Fitting a nanobody to a prolyl isomerase

How does a protein grip a surface where charged side chains, comfortable in water, lie among greasy ones and stretches of bare backbone? That is the problem posed by this acid-rich site on a eukaryotic peptidyl-prolyl cis-trans isomerase. All structures and binding effects here are computed predictions, not measurements.

The target sequence: MSEVRASHLLVKHQGSRRPASWRDPEGAVITKRSKAAALDELEAYREQIESGAVTFADLAAKVSDCSSAKHGGDLGFFGPGKMQKAFEDGAFALQVGEMSGVIDSDSGVHIILRTA

The starting nanobody: EVQLVESGGGLVQPGGSLRLSCAASGFTVEYNSVSWVRQAPGKGLEWIGRISLSGSAIYNPSLKSLVTISRDNSKNTLYLQMNSLRAEDTATYYCARPGYRLGVPRTELLGLGYWGQGTTVTVSS

The predicted pose of the binder on its target:
Amino acid sequence: MSEVRASHLLVKHQGSRRPASWRDPEGAVITKRSKAAALDELEAYREQIESGAVTFADLAAKVSDCSSAKHGGDLGFFGPGKMQKAFEDGAFALQVGEMSGVIDSDSGVHIILRTA
Amino acid sequence: EVQLVESGGGLVQPGGSLRLSCAASGFTVEYNSVSWVRQAPGKGLEWIGRISLSGSAIYNPSLKSLVTISRDNSKNTLYLQMNSLRAEDTATYYCARPGYRLGVPRTELLGLGYWGQGTTVTVSS
């Protein structure tokens, strides 16, 4: 099988390719968020998920800067060549149920959860 | 392959200073919060501190006055500066990185899934 199913939680920052999102349509917050601040924000989210205080899906729905937030960060199944290289490499390296470290891409900084 | 290699340990006199290094490979210290941990002979693990992804250090309150953690992203290396060393600071010093497993509550020591082999510091006259 050459496909995986994964969810992600994206935090955009001033260096993101498109520094706006459904949560921040004008980019008022994102254009002022440094990459360092985005990394610390993302690490705090990962800690909440790891502790069991919230699920990945619930947190992604509230805070992710990707439109997949409306589905808890779920991106469905995808194979090689469908996602940015850094994201693809991060997702394919995971076992089912495993959460990644930080993935840095043109979209921003992510954590990934492999669900299938 | 994820690897962490500590160096800089050795024999030091009481009151002395020492800087330990933690060279990382297979991941970047910029995107992975790495901790320093120590184990004195015959004792349990004691978390020293970690560096956040933005570069701010977070310390065990009982050790905060004795240590400084810093990071050099260009060399993919963490440092532990220790000052005013005492005999009770004799220990093996490790750096360690989270494993990022769901269902493992994150505390200072829990969830550290990748460890170096350690470097030994002996404080003795």

Numbering runs sequentially along each chain, not by an antibody scheme. Each trial makes swaps in the parent, the best nanobody so far. The starting design has no reliably modelled position on the target.

Do Ser52Arg and Arg106Ser leave binding unchanged? No, predicted binding goes up, and both swaps are kept. A defined pose appears, with Ser106 in the binder's CDR3 loop hydrogen-bonding to target Glu50 through both backbone and side chain. Arg52, in CDR2, only grazes target Asp40 and Glu43. Either swap could be responsible.

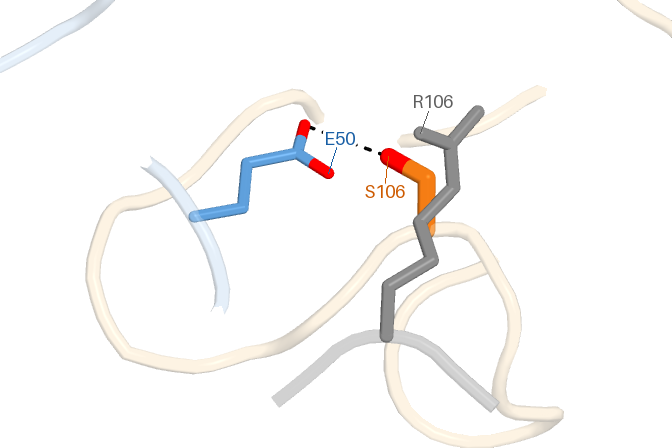
Arg106Ser beside target Glu50, with the old binder laid onto the new pose, the old side chain gray, the new one orange and target residues blue. Only one of the repeated predictions is pictured each time, with dashes for its possible hydrogen bonds; the text counts only contacts that most of the models share.

Are Arg52Thr, Ser54Gly and Pro105Glu neutral together? No, they are predicted to be very detrimental, leaving no dependable pose. In the parent, Ser54 hydrogen-bonds to target Asp40 and Pro105 rests on target Ser51. Removing a hydroxyl and a positive charge while adding an acid probably suits this acidic helix poorly.

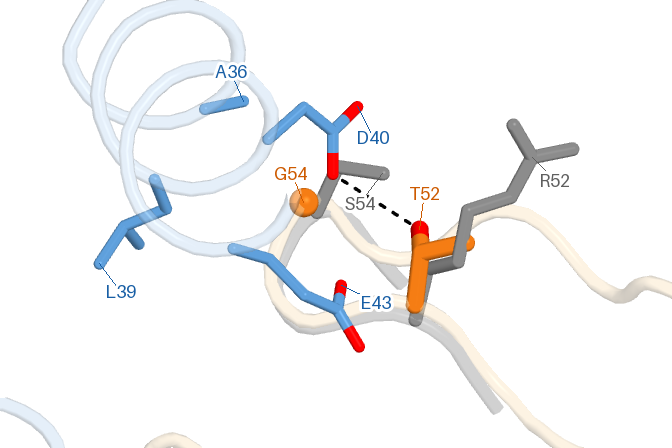
Ser54Gly and Arg52Thr with target Ala36, Leu39, Asp40 and Glu43.

Does Gly99Lys reduce affinity? No, it raises predicted affinity and joins the parent. This CDR3 glycine has no steady contact, while lysine brushes target Glu98 and Met99, perhaps adding some charge attraction. Binder Leu102 also gains a backbone hydrogen bond with target Gly97, although bonds to target Asp40 and Glu43 are lost elsewhere.

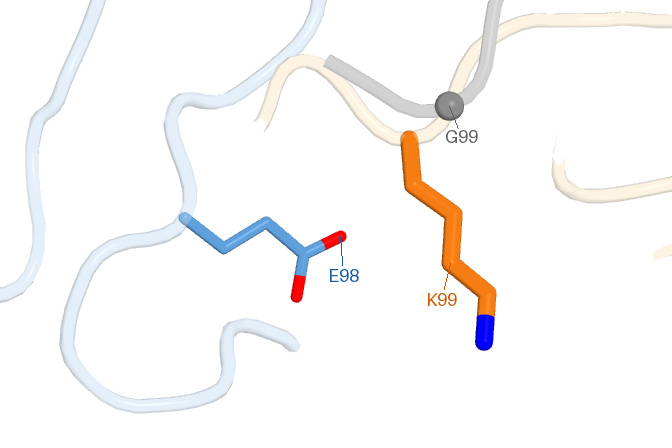
Gly99Lys beside target Glu98.

Following Tyr31Gly and Leu102Phe, how does the binder compare with the parent? It is predicted to bind comparably, so the parent stays. In CDR1, Gly31 keeps the backbone bond to target Val102 but loses tyrosine's hydrogen bonds to target Lys35 and Asp104. Phe102 trades target Gly97 and Leu113 for Ile49, Gly52 and Thr55. Gains and losses may cancel.

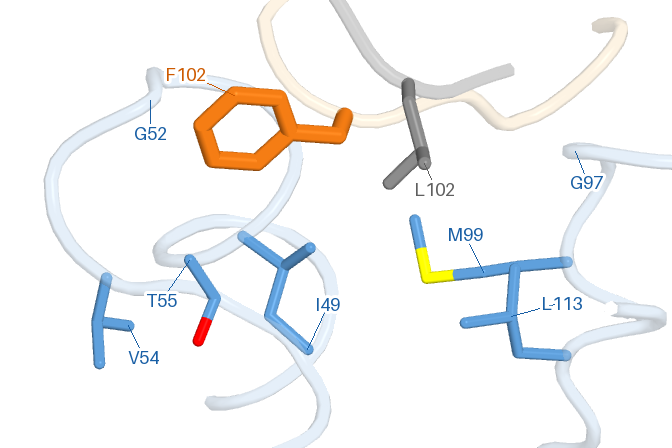
Leu102Phe among target Ile49, Gly52, Thr55, Gly97 and Leu113.

How should the variant with Leu102Val, Glu108Gly and Gly113Ala rank? Above the parent in predicted binding, so all three carry forward. The valine keeps leucine's backbone bond to target Gly97 and contact with Leu113, and now nestles against target Ile49 and Met99. Binder Gly103 gains a backbone bond to target Ile49. Binder positions 108 and 113 make no steady contact before or after, though shedding an acid may help.

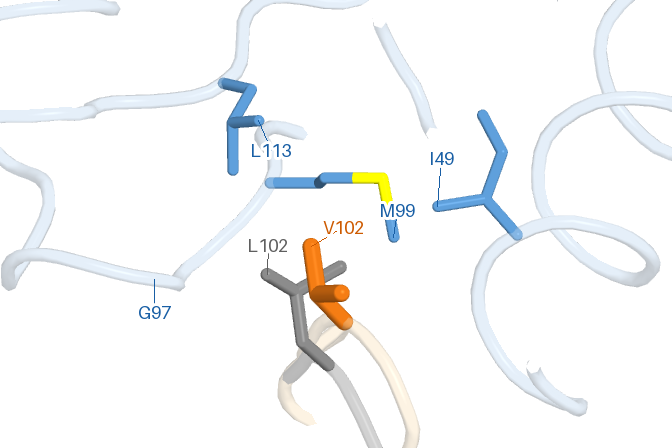
Leu102Val with target Ile49, Gly97, Met99 and Leu113.

Do Leu53Lys and Gly103Tyr leave binding unchanged? No, predicted binding falls sharply, and the binder cannot be placed reliably. The parent's Leu53 lies against target Glu43, and its Gly103 bonds backbone to backbone with target Ile49 and Glu50. So close an approach may leave no room for a ring, though the lysine could also be at fault.

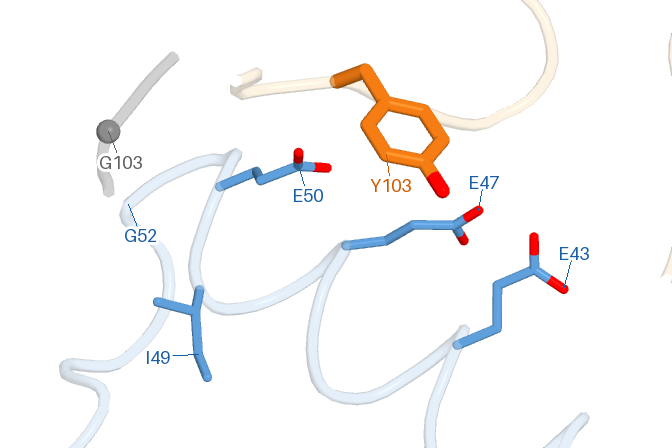
Gly103Tyr laid onto the parent's pose, near target Ile49, Glu50 and Gly52.

Is Ser54Trp a neutral change? No, it is predicted to be detrimental. Tryptophan still touches target Ala36 and leans on Asp40, but serine's hydrogen bond to that aspartate is gone. A small hydroxyl seems a better partner for the carboxylate than a bulky ring.

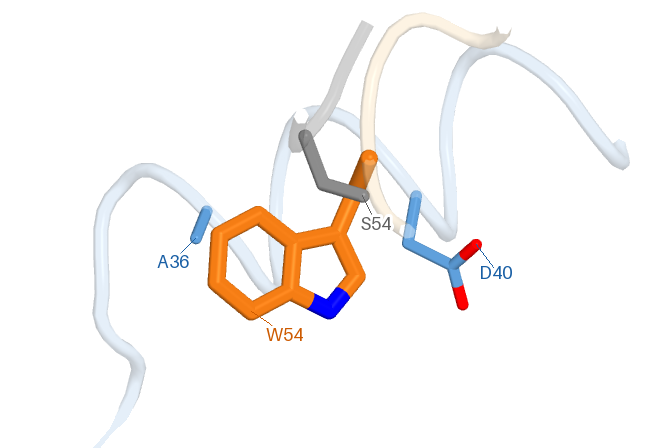
Ser54Trp beside target Ala36 and Asp40.

Does Tyr100Met reduce affinity? Yes, predicted affinity drops steeply. This CDR3 tyrosine spans target Arg46 and Glu50 on the helix and Met99, Ser100 and Gly101 on a loop. Methionine keeps the helix contacts and the backbone bond to target Met99 but loses the loop packing, suggesting that the broad ring fills the space between them.

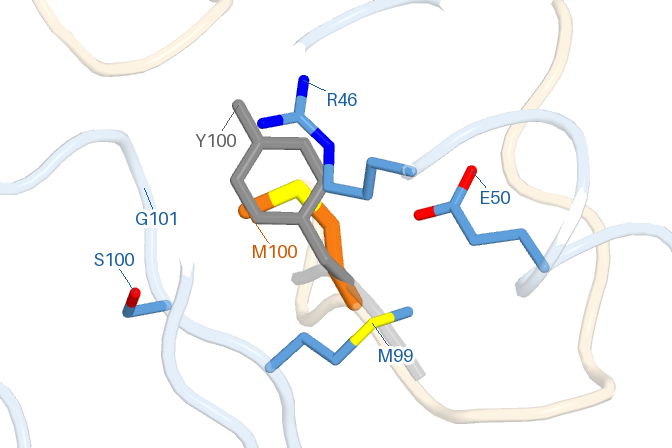
Tyr100Met with target Arg46, Glu50, Met99, Ser100 and Gly101.

Following Gly103Lys and Pro105Tyr, how does the binder compare? It is expected to bind worse than the parent. Tyr105 meets target Ser51 more fully than proline does, but Lys103 loses the backbone bond to target Glu50 while keeping that to Ile49. Glycine may allow a backbone shape that reaches both.

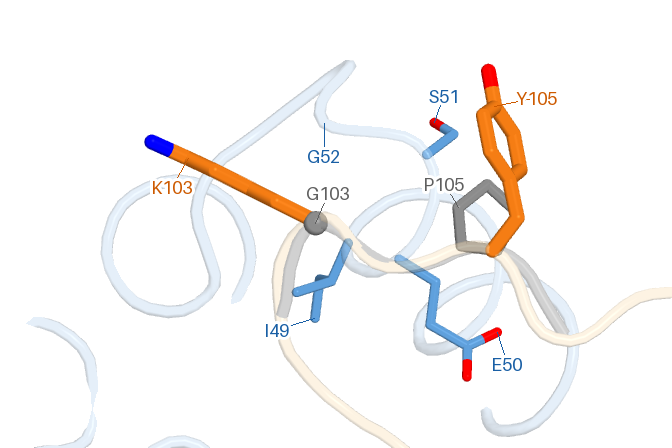
Gly103Lys and Pro105Tyr with target Ile49, Glu50, Ser51 and Gly52.

Where does the variant with Asn32Arg, Val102Thr and Val104Asn rank? Below the parent in predicted binding. Threonine resembles valine in shape but is more polar, and it loses contact with target Met99. Asn104 preserves the backbone bond to target Glu50, and Arg32 sits more firmly on target Gly101. Binder Arg50 also ends up near target Arg46, so repulsion may contribute.

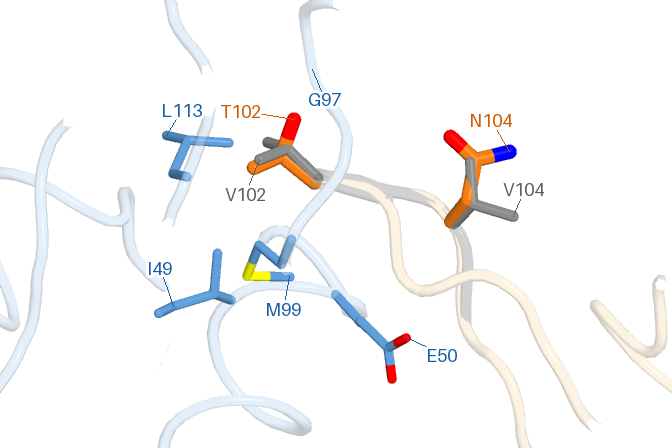
Val102Thr and Val104Asn with target Ile49, Glu50, Gly97, Met99 and Leu113.

Do Ser54Pro, Val102Asp and Pro105Gly leave binding unchanged? No, computed binding plunges, and no trustworthy pose remains. Proline cannot supply serine's hydrogen bond to target Asp40, aspartate would put a charge against target Ile49, Met99 and Leu113, and glycine may loosen CDR3. Any of these could matter.

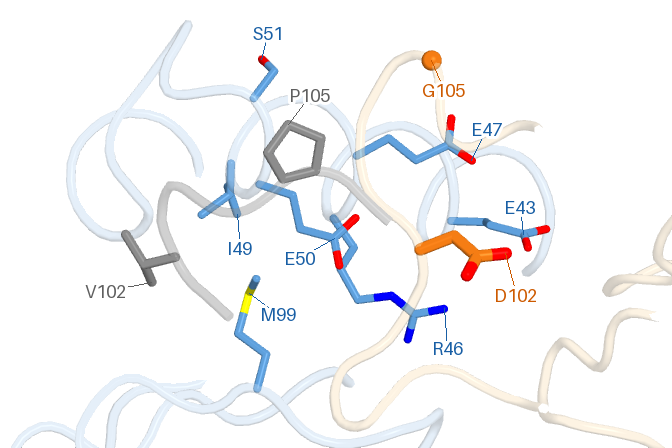
Val102Asp and Pro105Gly laid onto the parent's pose, near target Ile49, Glu50, Ser51 and Met99.

Are Tyr31Phe and Tyr100Leu neutral together? No, they are predicted to be strongly detrimental. Lacking the hydroxyl, Phe31 loses the hydrogen bonds to target Lys35 and Asp104. Leu100 holds target Arg46 and Met99 but no longer covers Glu50, Ser100 or Gly101. That echoes the methionine result, though here the two swaps cannot be separated.

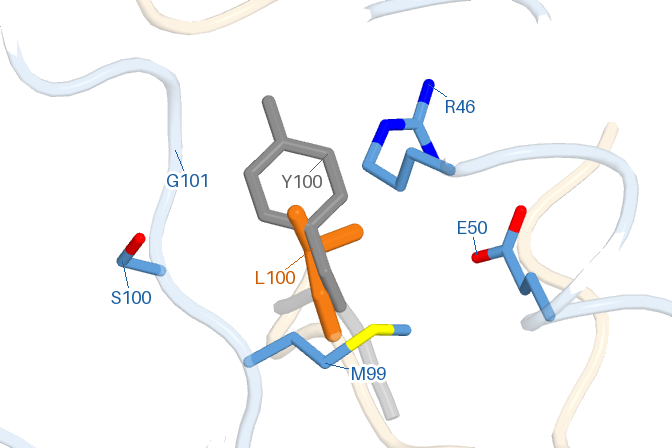
Tyr100Leu with target Arg46, Glu50, Met99, Ser100 and Gly101.

Do Tyr31Lys, Asn32Glu and Ser106Ile reduce affinity? Yes, by a large predicted margin. Lys31 retains target Val102 but lets go of Lys35, Leu39 and Asp104. Ile106 touches target Glu50 without serine's hydrogen bond, and Glu32, like asparagine, merely skims target Gly101. Lost polar contacts and an added acid plausibly share the cost.

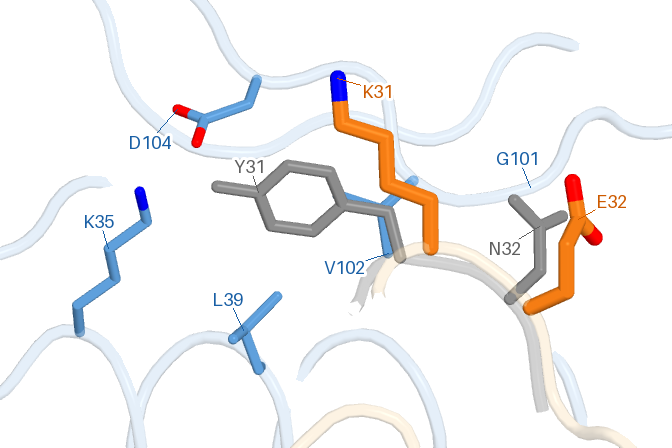
Tyr31Lys and Asn32Glu with target Lys35, Leu39, Gly101, Val102 and Asp104.

Following Asn32Tyr, Arg52Ser and Thr107Gly, how does the binder compare? It is predicted to bind far worse than the parent. The old residues touch the target lightly at most, and the new ones have no steady contact, so local contacts explain little. The pose shifts, however, and binder Tyr31 loses target Lys35 and Leu39.

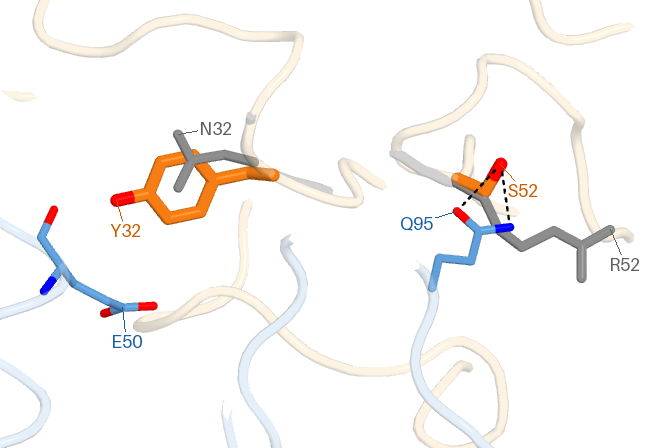
Arg52Ser and Asn32Tyr, with the old binder laid onto the new pose and target Glu50 and Gln95 drawn.

How should the Tyr100Asp variant rank? Far below the parent in predicted binding, with no settled pose. Aspartate is probably too short to span helix and loop as the ring does, and it would bring negative charge close to target Glu50.

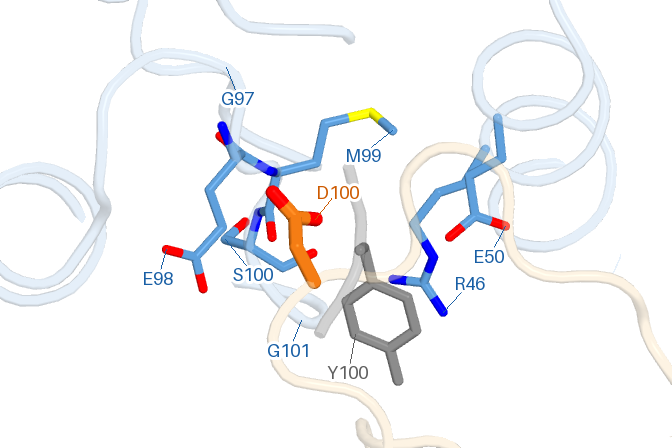
Tyr100Asp laid onto the parent's pose, near target Arg46, Glu50, Met99, Ser100 and Gly101.

Do Asn32Tyr, Arg52Ser and Val102Pro leave binding unchanged? Yes, predicted binding is about the same, and the parent stays. Proline keeps valine's contacts with target Ile49, Met99 and Leu113 but has no backbone NH to donate to Gly97. Tyr32 gains a hydrogen bond to the backbone of target Gly101, perhaps compensating, while Ser52 grazes target Glu43 as arginine does. Binder Tyr31 again loses target Lys35 and Leu39, so that loss need not be costly.

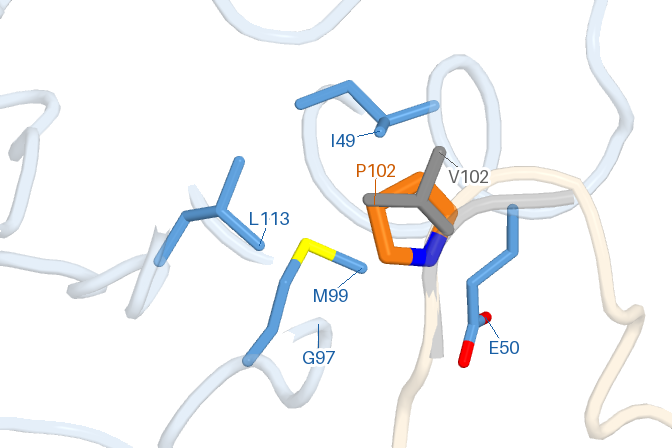
Val102Pro with target Ile49, Glu50, Gly97, Met99 and Leu113.

The best design carries Ser52Arg, Gly99Lys, Leu102Val, Arg106Ser, Glu108Gly and Gly113Ala. It is predicted to bind far better than the start, with a confidently modelled interface.

Its sequence: EVQLVESGGGLVQPGGSLRLSCAASGFTVEYNSVSWVRQAPGKGLEWIGRIRLSGSAIYNPSLKSLVTISRDNSKNTLYLQMNSLRAEDTATYYCARPKYRVGVPSTGLLGLAYWGQGTTVTVSS

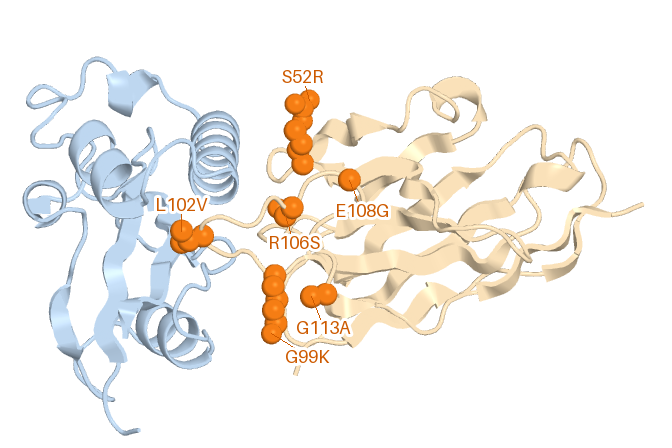
The whole final complex, with the target pale blue, the binder pale orange and side chains that differ from the start as orange spheres.

What does this target want? The predictions most clearly favor tyrosine at binder position 100, bridging helix and loop; methionine or aspartate alone is very costly there. They also favor a nonpolar residue such as valine at binder position 102, against target Ile49, Met99 and Leu113, and glycine at binder position 103, where the CDR3 backbone pairs with the end of the helix.

Along the acidic helix, the favored partners are small hydroxyls and positive charge: binder Ser54 for target Asp40, binder Ser106 for target Glu50, and binder Arg50, never swapped, forming salt bridges with target Glu43 and Glu47. Binder Tyr31 makes broad contacts, though one variant without it holds level. The predictions argue against bulk at binder position 54 and, less certainly because those swaps come in groups, against large side chains at 103, polar ones at 102 and extra acids facing the site.